User: The target is the archaeal thiamine biosynthesis protein ThiS.

Target sequence: MEIKIKNSTNLKELRLKREWEEELPGESTIGDLLTKLNLNKLKNEDGSLSTLVLIFKNKKSVRSTSEKLADGDEVKLIPTVSGG

Starting minibinder: SRARLRRLKRRLQRMMEEAQADLGKAARGDPNAASAASIRRTRVELVRTMREMKREIKGMSEEDRENNLLMMKASLDLSNSKLAAAEAREAAQ

Modelled complex:
């Protein structure tokens, strides 16, 4: 499947482009996407997501790594609090 | 002002962190998970914080306004999930 990614964070340590498309196997989850992006640090042990970065799928908030993705989904990353 | 908005966002983040932790307690059956009544009281502060944030983001770019509104929506969605879980638990008792 193909997922559109929008990165609205200014967190350089994430090493992400601003906007691109990722290819993932069918039945992939948000957790699988984060693994591919080397962002496993955003996953908590209980399957929830860190509040450091907010993740939205098609403008709906994602709270669990098990959230499923579908072809053409848009995933947006937004910072909660950046250094001021 | 940017400083005021940053302070409001930190308050919102703390509320989200607390709500996420409380949902974990509720999922484990922890008797210390917040009651529906307590959650309703906390939502007053959430709504007030969101109202203040909406005032502070006026005049920002469309992209910046959208991002802040999405953060507020995420916080409200988390609060709604927490409340629904608490109400379901209490109705089953």
């Amino acid at each position: 499947m193909e997922i559109k990614i929008k990165n609205s964070t200014n967190l350089k340590e994430l090493r992400l482009k601003r906007e691109w498309e990722e290819e993932l196997p069918g039945e992939s989850t948000i957790g699988d996407l984060l693994t591919k992006l080397n962002l496993n640090k955003l996953k908590n042990e209980d399957g929830s997501l860190s509040t450091l970065v907010l993740i939205f799928k098609n403008k709906k908030s994602v709270r669990s790594t098990s959230e499923k993705l579908a072809d053409g989904d848009e995933v947006k990353l937004i910072p909660t609090v950046s250094g001021g | 002002s940017r400083a005021r908005l940053r302070r409001l966002k930190r308050r919102l983040q703390r509320m989200m962190e607390e709500a996420q932790a409380d949902l974990g307690k509720a999922a484990r059956g922890d008797p210390n998970a917040a009651s529906a009544a307590s959650i309703r009281r906390t939502r007053v502060e959430l709504v007030r914080t969101m109202r203040e944030m909406k005032r502070e983001i006026k005049g920002m770019s469309e992209e910046d306004r959208e991002n802040n509104l999405l953060m507020m929506k995420a916080s409200l969605d988390l609060s709604n999930s927490k409340l629904a879980a608490a109400e379901a638990r209490e109705a089953a008792q």

All structures and binding effects here are predictions from modelled interfaces, not measurements.

What does the binder substitution D77S do?

Reply: D77S leaves the modelled interaction about the same. A hydrogen bond to target S61 is lost and serine only grazes target R63, but binder K73 gains a hydrogen bond to the backbone of target K59, perhaps compensating. The starting design remains the parent sequence.

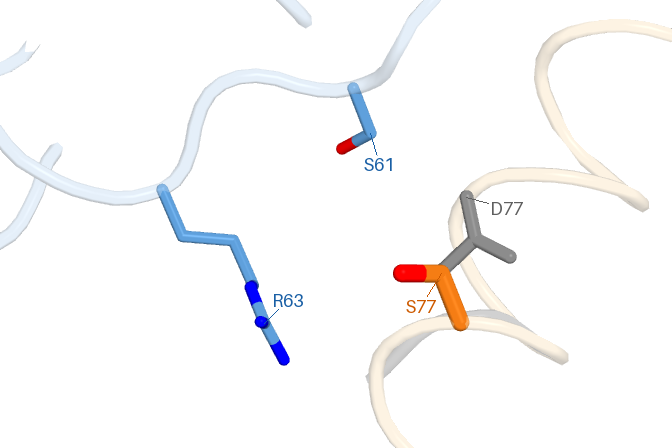
D77S, with the old side chain gray, the new one orange, and target S61 and R63 blue. These views use one predicted model apiece and draw its polar contacts as dashes; the text goes by what most predictions agree on, which may be fewer bonds.

User: What about Q13I+A74T?

Reply: Q13I+A74T is computed to be unfavorable. In the parent sequence, Q13 hydrogen-bonds to target T80, and A74 rests against target L54 and F56. The variant cannot be placed reliably, so lost bonding and crowding are only possible explanations.

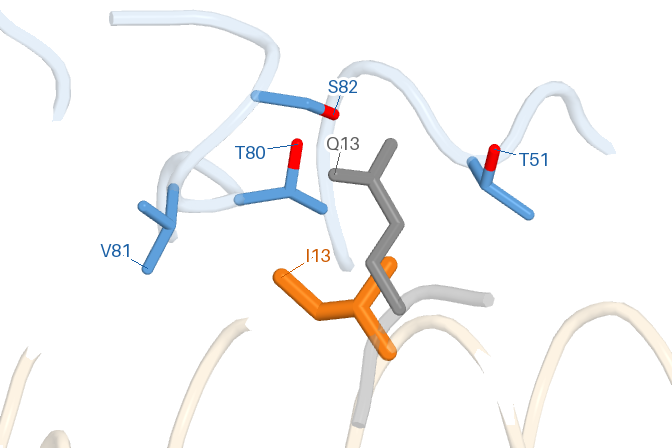
Q13I beside target T51, T80, V81 and S82.

User: And L78Y+S81D?

Reply: With L78Y+S81D, the modelled interaction gets much stronger. Both sit on helix 3 near target R63. Y78 packs against this arginine, which leucine hardly reached, while D81 replaces serine's hydrogen bond to it with a salt bridge and packing. Binder D77 also gains a salt bridge and packing there. Elsewhere, binder Q20 gains a hydrogen bond to target N44, and Q13 loses its bond to target T80.

Two carboxylates and an aromatic ring plausibly suit arginine's flat, positive end, though this variant cannot divide the credit between the substitutions. It becomes the parent sequence.

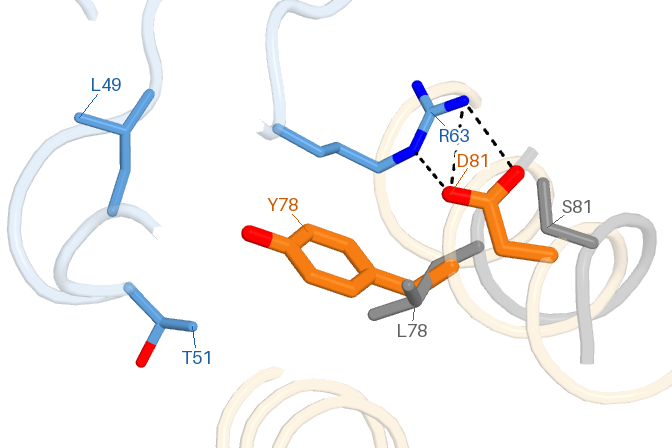
L78Y+S81D with target L49, T51 and R63.

User: How does Q13L+K54L fare?

Reply: Q13L+K54L weakens the modelled interaction. L13 keeps glutamine's packing against target T80 and adds T51, but binder D77 stops packing against target R63. Binder position 54, on helix 2, has no lasting target contact either way. Neither substitution can be singled out.

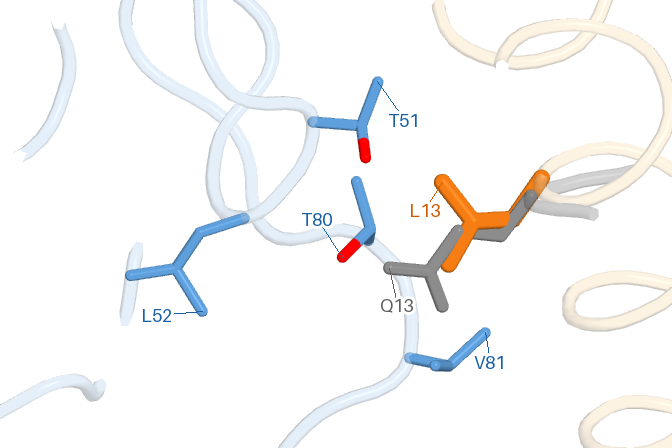
Q13L among target T51, L52, T80 and V81.

User: What about Q13L+D77S?

Reply: Q13L+D77S is computed to be unfavorable. Position 13 still lies against target T80, but S77 gives up the hydrogen bond to target S61 and the salt bridge and packing with R63. The missing charge may contribute, although binder Q20 and L70 also lose contacts.

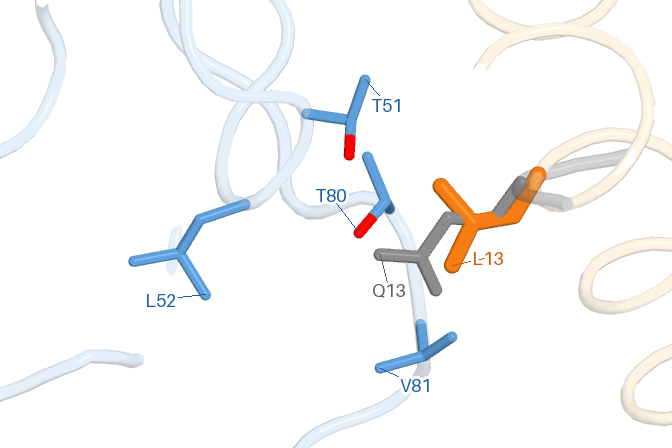
Q13L near target T51, L52, T80 and V81.

User: Does A21E change anything?

Reply: A21E makes essentially no difference to the modelled interaction. Neither side chain at this helix 1 position steadily touches the target, so the added charge presumably finds no partner. The parent sequence keeps A21.

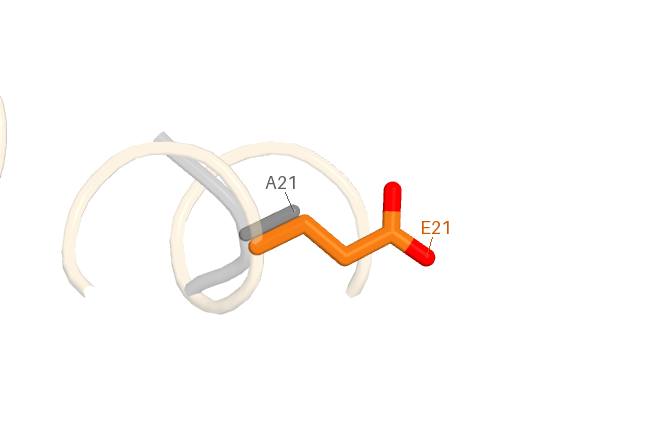
A21E, with no target residue near enough to draw.

User: What happens with L70S+Y78L?

Reply: The modelled interaction gets much weaker with L70S+Y78L. Binder L70 packs against F56 and I78 on the target's strands, whereas serine reaches only F56. L78 still meets target R63, but without an aromatic ring. Binder Q13, M16 and Q20 lose contacts too, suggesting that poorer packing along helix 3 loosens helix 1.

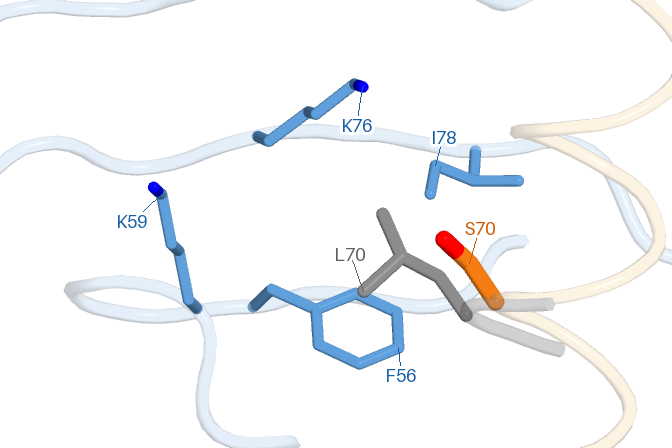
L70S facing target F56, K59, K76 and I78.

User: And M71W+A74K?

Reply: M71W+A74K is computed to be strongly unfavorable. In the parent sequence, M71 lies against target L54 and T80, and A74 against target F56. Extra bulk and charge may fit this largely hydrophobic patch poorly, but the variant has no dependable bound arrangement to confirm that.

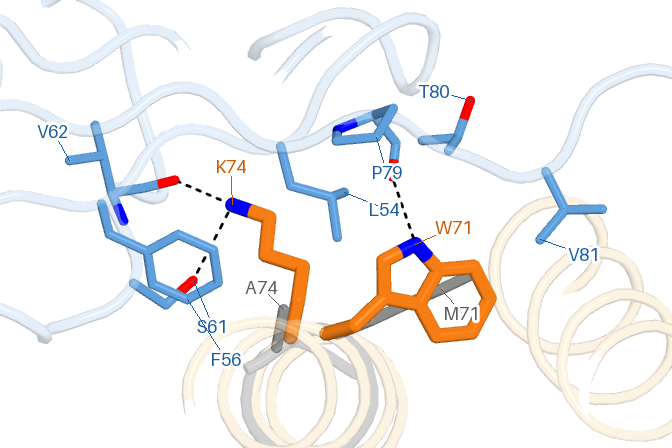
M71W+A74K with target residues including L54, F56 and T80.

User: What does D77S do in the current parent sequence?

Reply: Here D77S makes the modelled interaction weaker. Serine hydrogen-bonds to target R63 but loses aspartate's salt bridge and packing there, plus the bond to target S61. The starting design lacks that salt bridge, which may explain why it tolerates the same substitution.

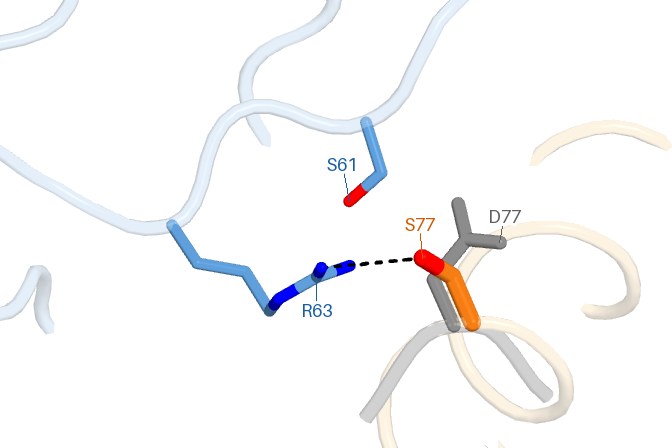
D77S beside target S61 and R63.

User: How about Q20A?

Reply: Q20A is computed to be unfavorable. From helix 1, glutamine hydrogen-bonds to target N44 and the L49 backbone and rests against S48. Alanine keeps none of these contacts, so this target loop appears to favor a long, polar side chain.

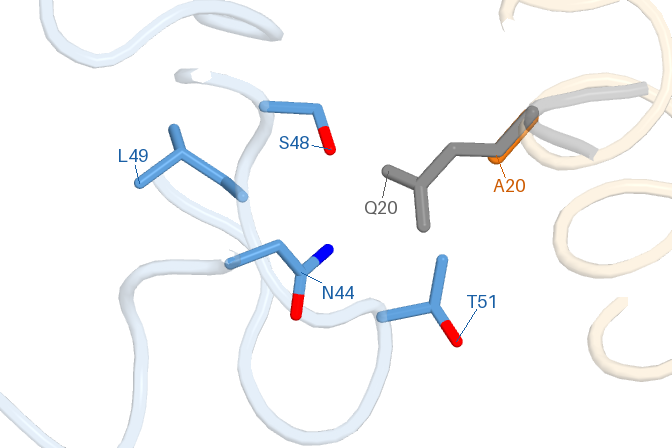
Q20A with target N44, S48, L49 and T51.

User: And R6P+Q20M?

Reply: R6P+Q20M gives a weaker modelled interaction. Methionine preserves packing with target S48 but lacks glutamine's hydrogen bonds. Proline removes a glancing contact with target G84 and may disturb helix 1, so either substitution could be responsible.

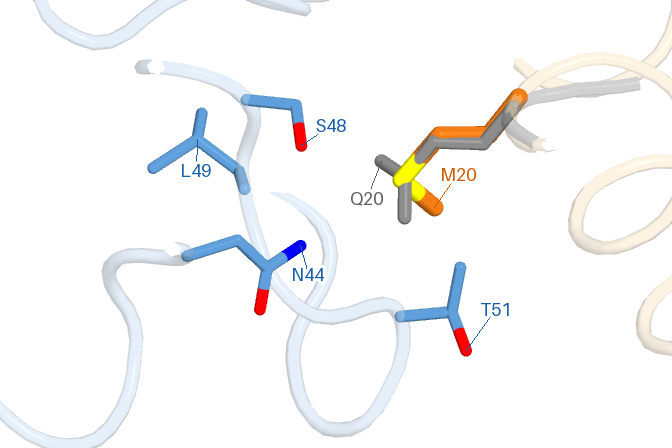
Q20M near target N44, S48, L49 and T51.

User: What does Y78D do?

Reply: Y78D greatly weakens the modelled interaction. Aspartate forms a salt bridge with target R63, but tyrosine's packing disappears, as does that of binder D77 and D81 against the same arginine. Binder Q20 also loses its bond to target N44. With two acids already nearby, a broad ring seems more useful than a third negative charge.

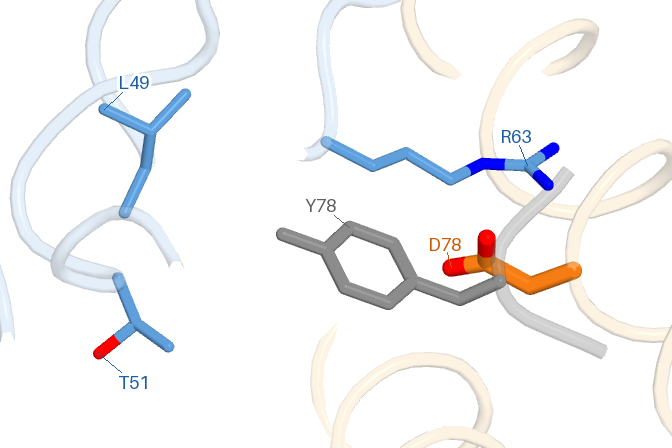
Y78D with target L49, T51 and R63.

User: What about R10I+D81R?

Reply: R10I+D81R is computed to be highly unfavorable. Binder position 10 touches target V81 either way, while R81 replaces the salt bridge to target R63 with a neighboring positive charge. Binder D77 and Q20 also lose hydrogen bonds. Repulsion is a likely cause, though D81R is not seen alone.

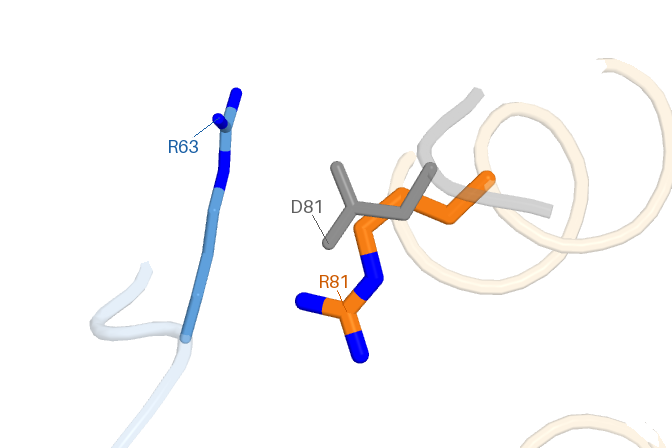
D81R next to target R63.

User: And D22N?

Reply: With D22N, the modelled interaction gets stronger. The substitution removes a negative charge from helix 1, but neither residue holds a steady target contact, so direct contacts do not explain the gain. This variant becomes the parent sequence.

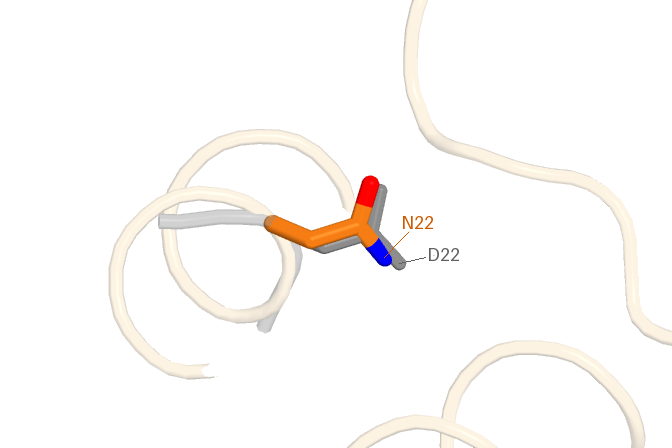
D22N, with no target residue close enough to show.

User: How does E66W+L70I fare?

Reply: E66W+L70I is computed to be very unfavorable. In the parent sequence, E66 only brushes target K59 and K76, while L70 packs against target F56, K59 and I78. Tryptophan's bulk or isoleucine's different branching might disrupt the fit, but the variant's placement is too uncertain to tell.

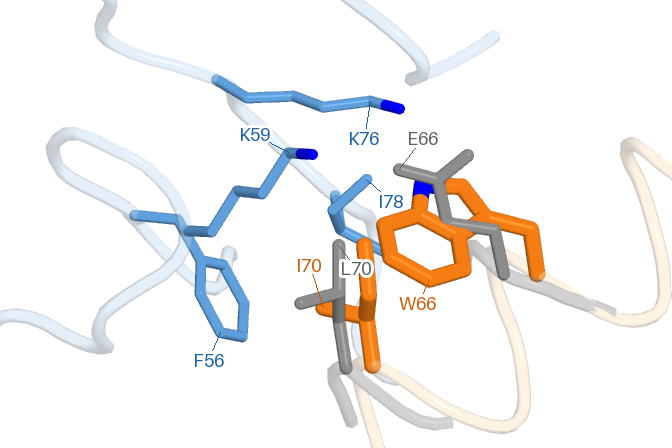
E66W+L70I with target F56, K59, K76 and I78.

User: What does D77S do with N22 in place?

Reply: D77S again weakens the modelled interaction. Serine only skims target R63, losing the salt bridge and the hydrogen bond to target S61, and binder Y78 loses the packing it now makes with target T51. Aspartate seems to matter once it pairs with the arginine.

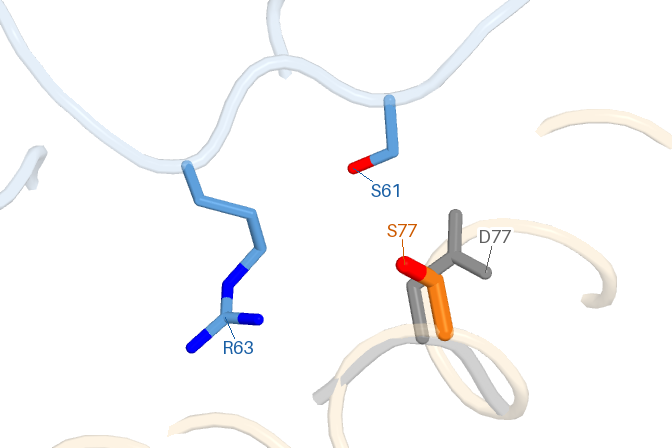
D77S near target S61 and R63.

User: And D77I?

Reply: The modelled interaction gets far weaker with D77I. Isoleucine keeps packing against target R63 but can neither balance its charge nor hydrogen-bond to target S61. A bulky nonpolar group apparently suits this polar site even less than serine does.

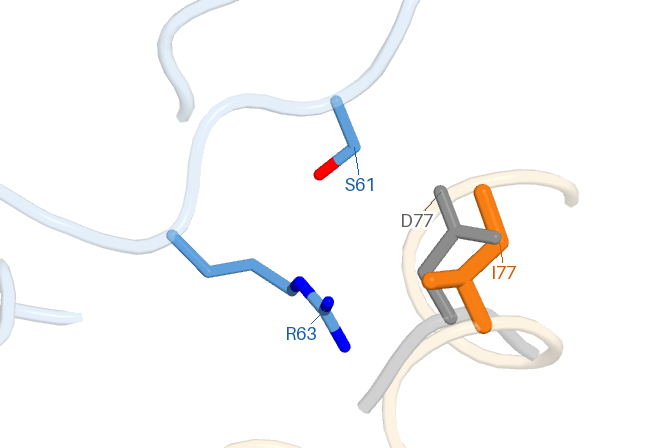
D77I beside target S61 and R63.

User: Which design comes out best, and what does this target want from a binder?

Reply: The best design carries D22N+L78Y+S81D. Its interface is confidently predicted, and its modelled interaction is much stronger than the starting design's.

Final sequence: SRARLRRLKRRLQRMMEEAQANLGKAARGDPNAASAASIRRTRVELVRTMREMKREIKGMSEEDRENNLLMMKASLDYSNDKLAAAEAREAAQ

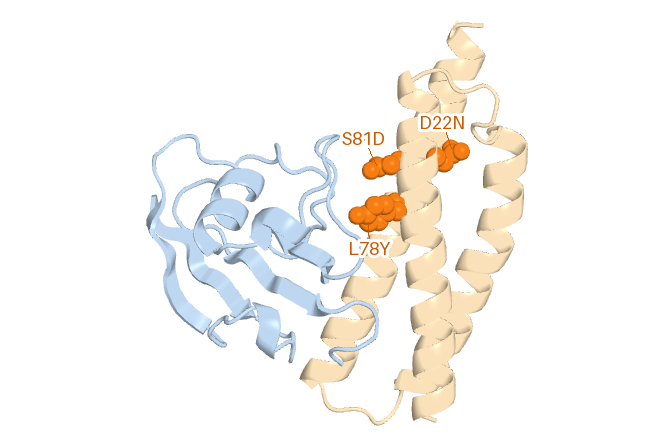
The final complex, with the target pale blue, the binder pale orange, and the D22N+L78Y+S81D side chains as orange spheres.

The predictions favor surrounding target R63 with acidic side chains at binder positions 77 and 81 and a tyrosine at 78. They also favor glutamine at 20, hydrogen-bonding to target N44 and the L49 backbone, and, for unclear reasons, asparagine over aspartate at 22.

Binder M16, L70, M71 and the small A74 cover the hydrophobic strand surface formed by target L54, F56 and I78. Around them, binder Q13 and N67 hydrogen-bond to target T51 and K76, respectively, and binder E63 pairs with target R18. These preferences are less certain, since they rest on contacts or paired substitutions.

The predictions argue against serine or isoleucine at 77 once the salt bridge forms, a third acid at 78, and alanine at 20. Paired variants also caution against positive charge at 81, nonpolar residues at 13, replacing L70, and added bulk at 71 and 74.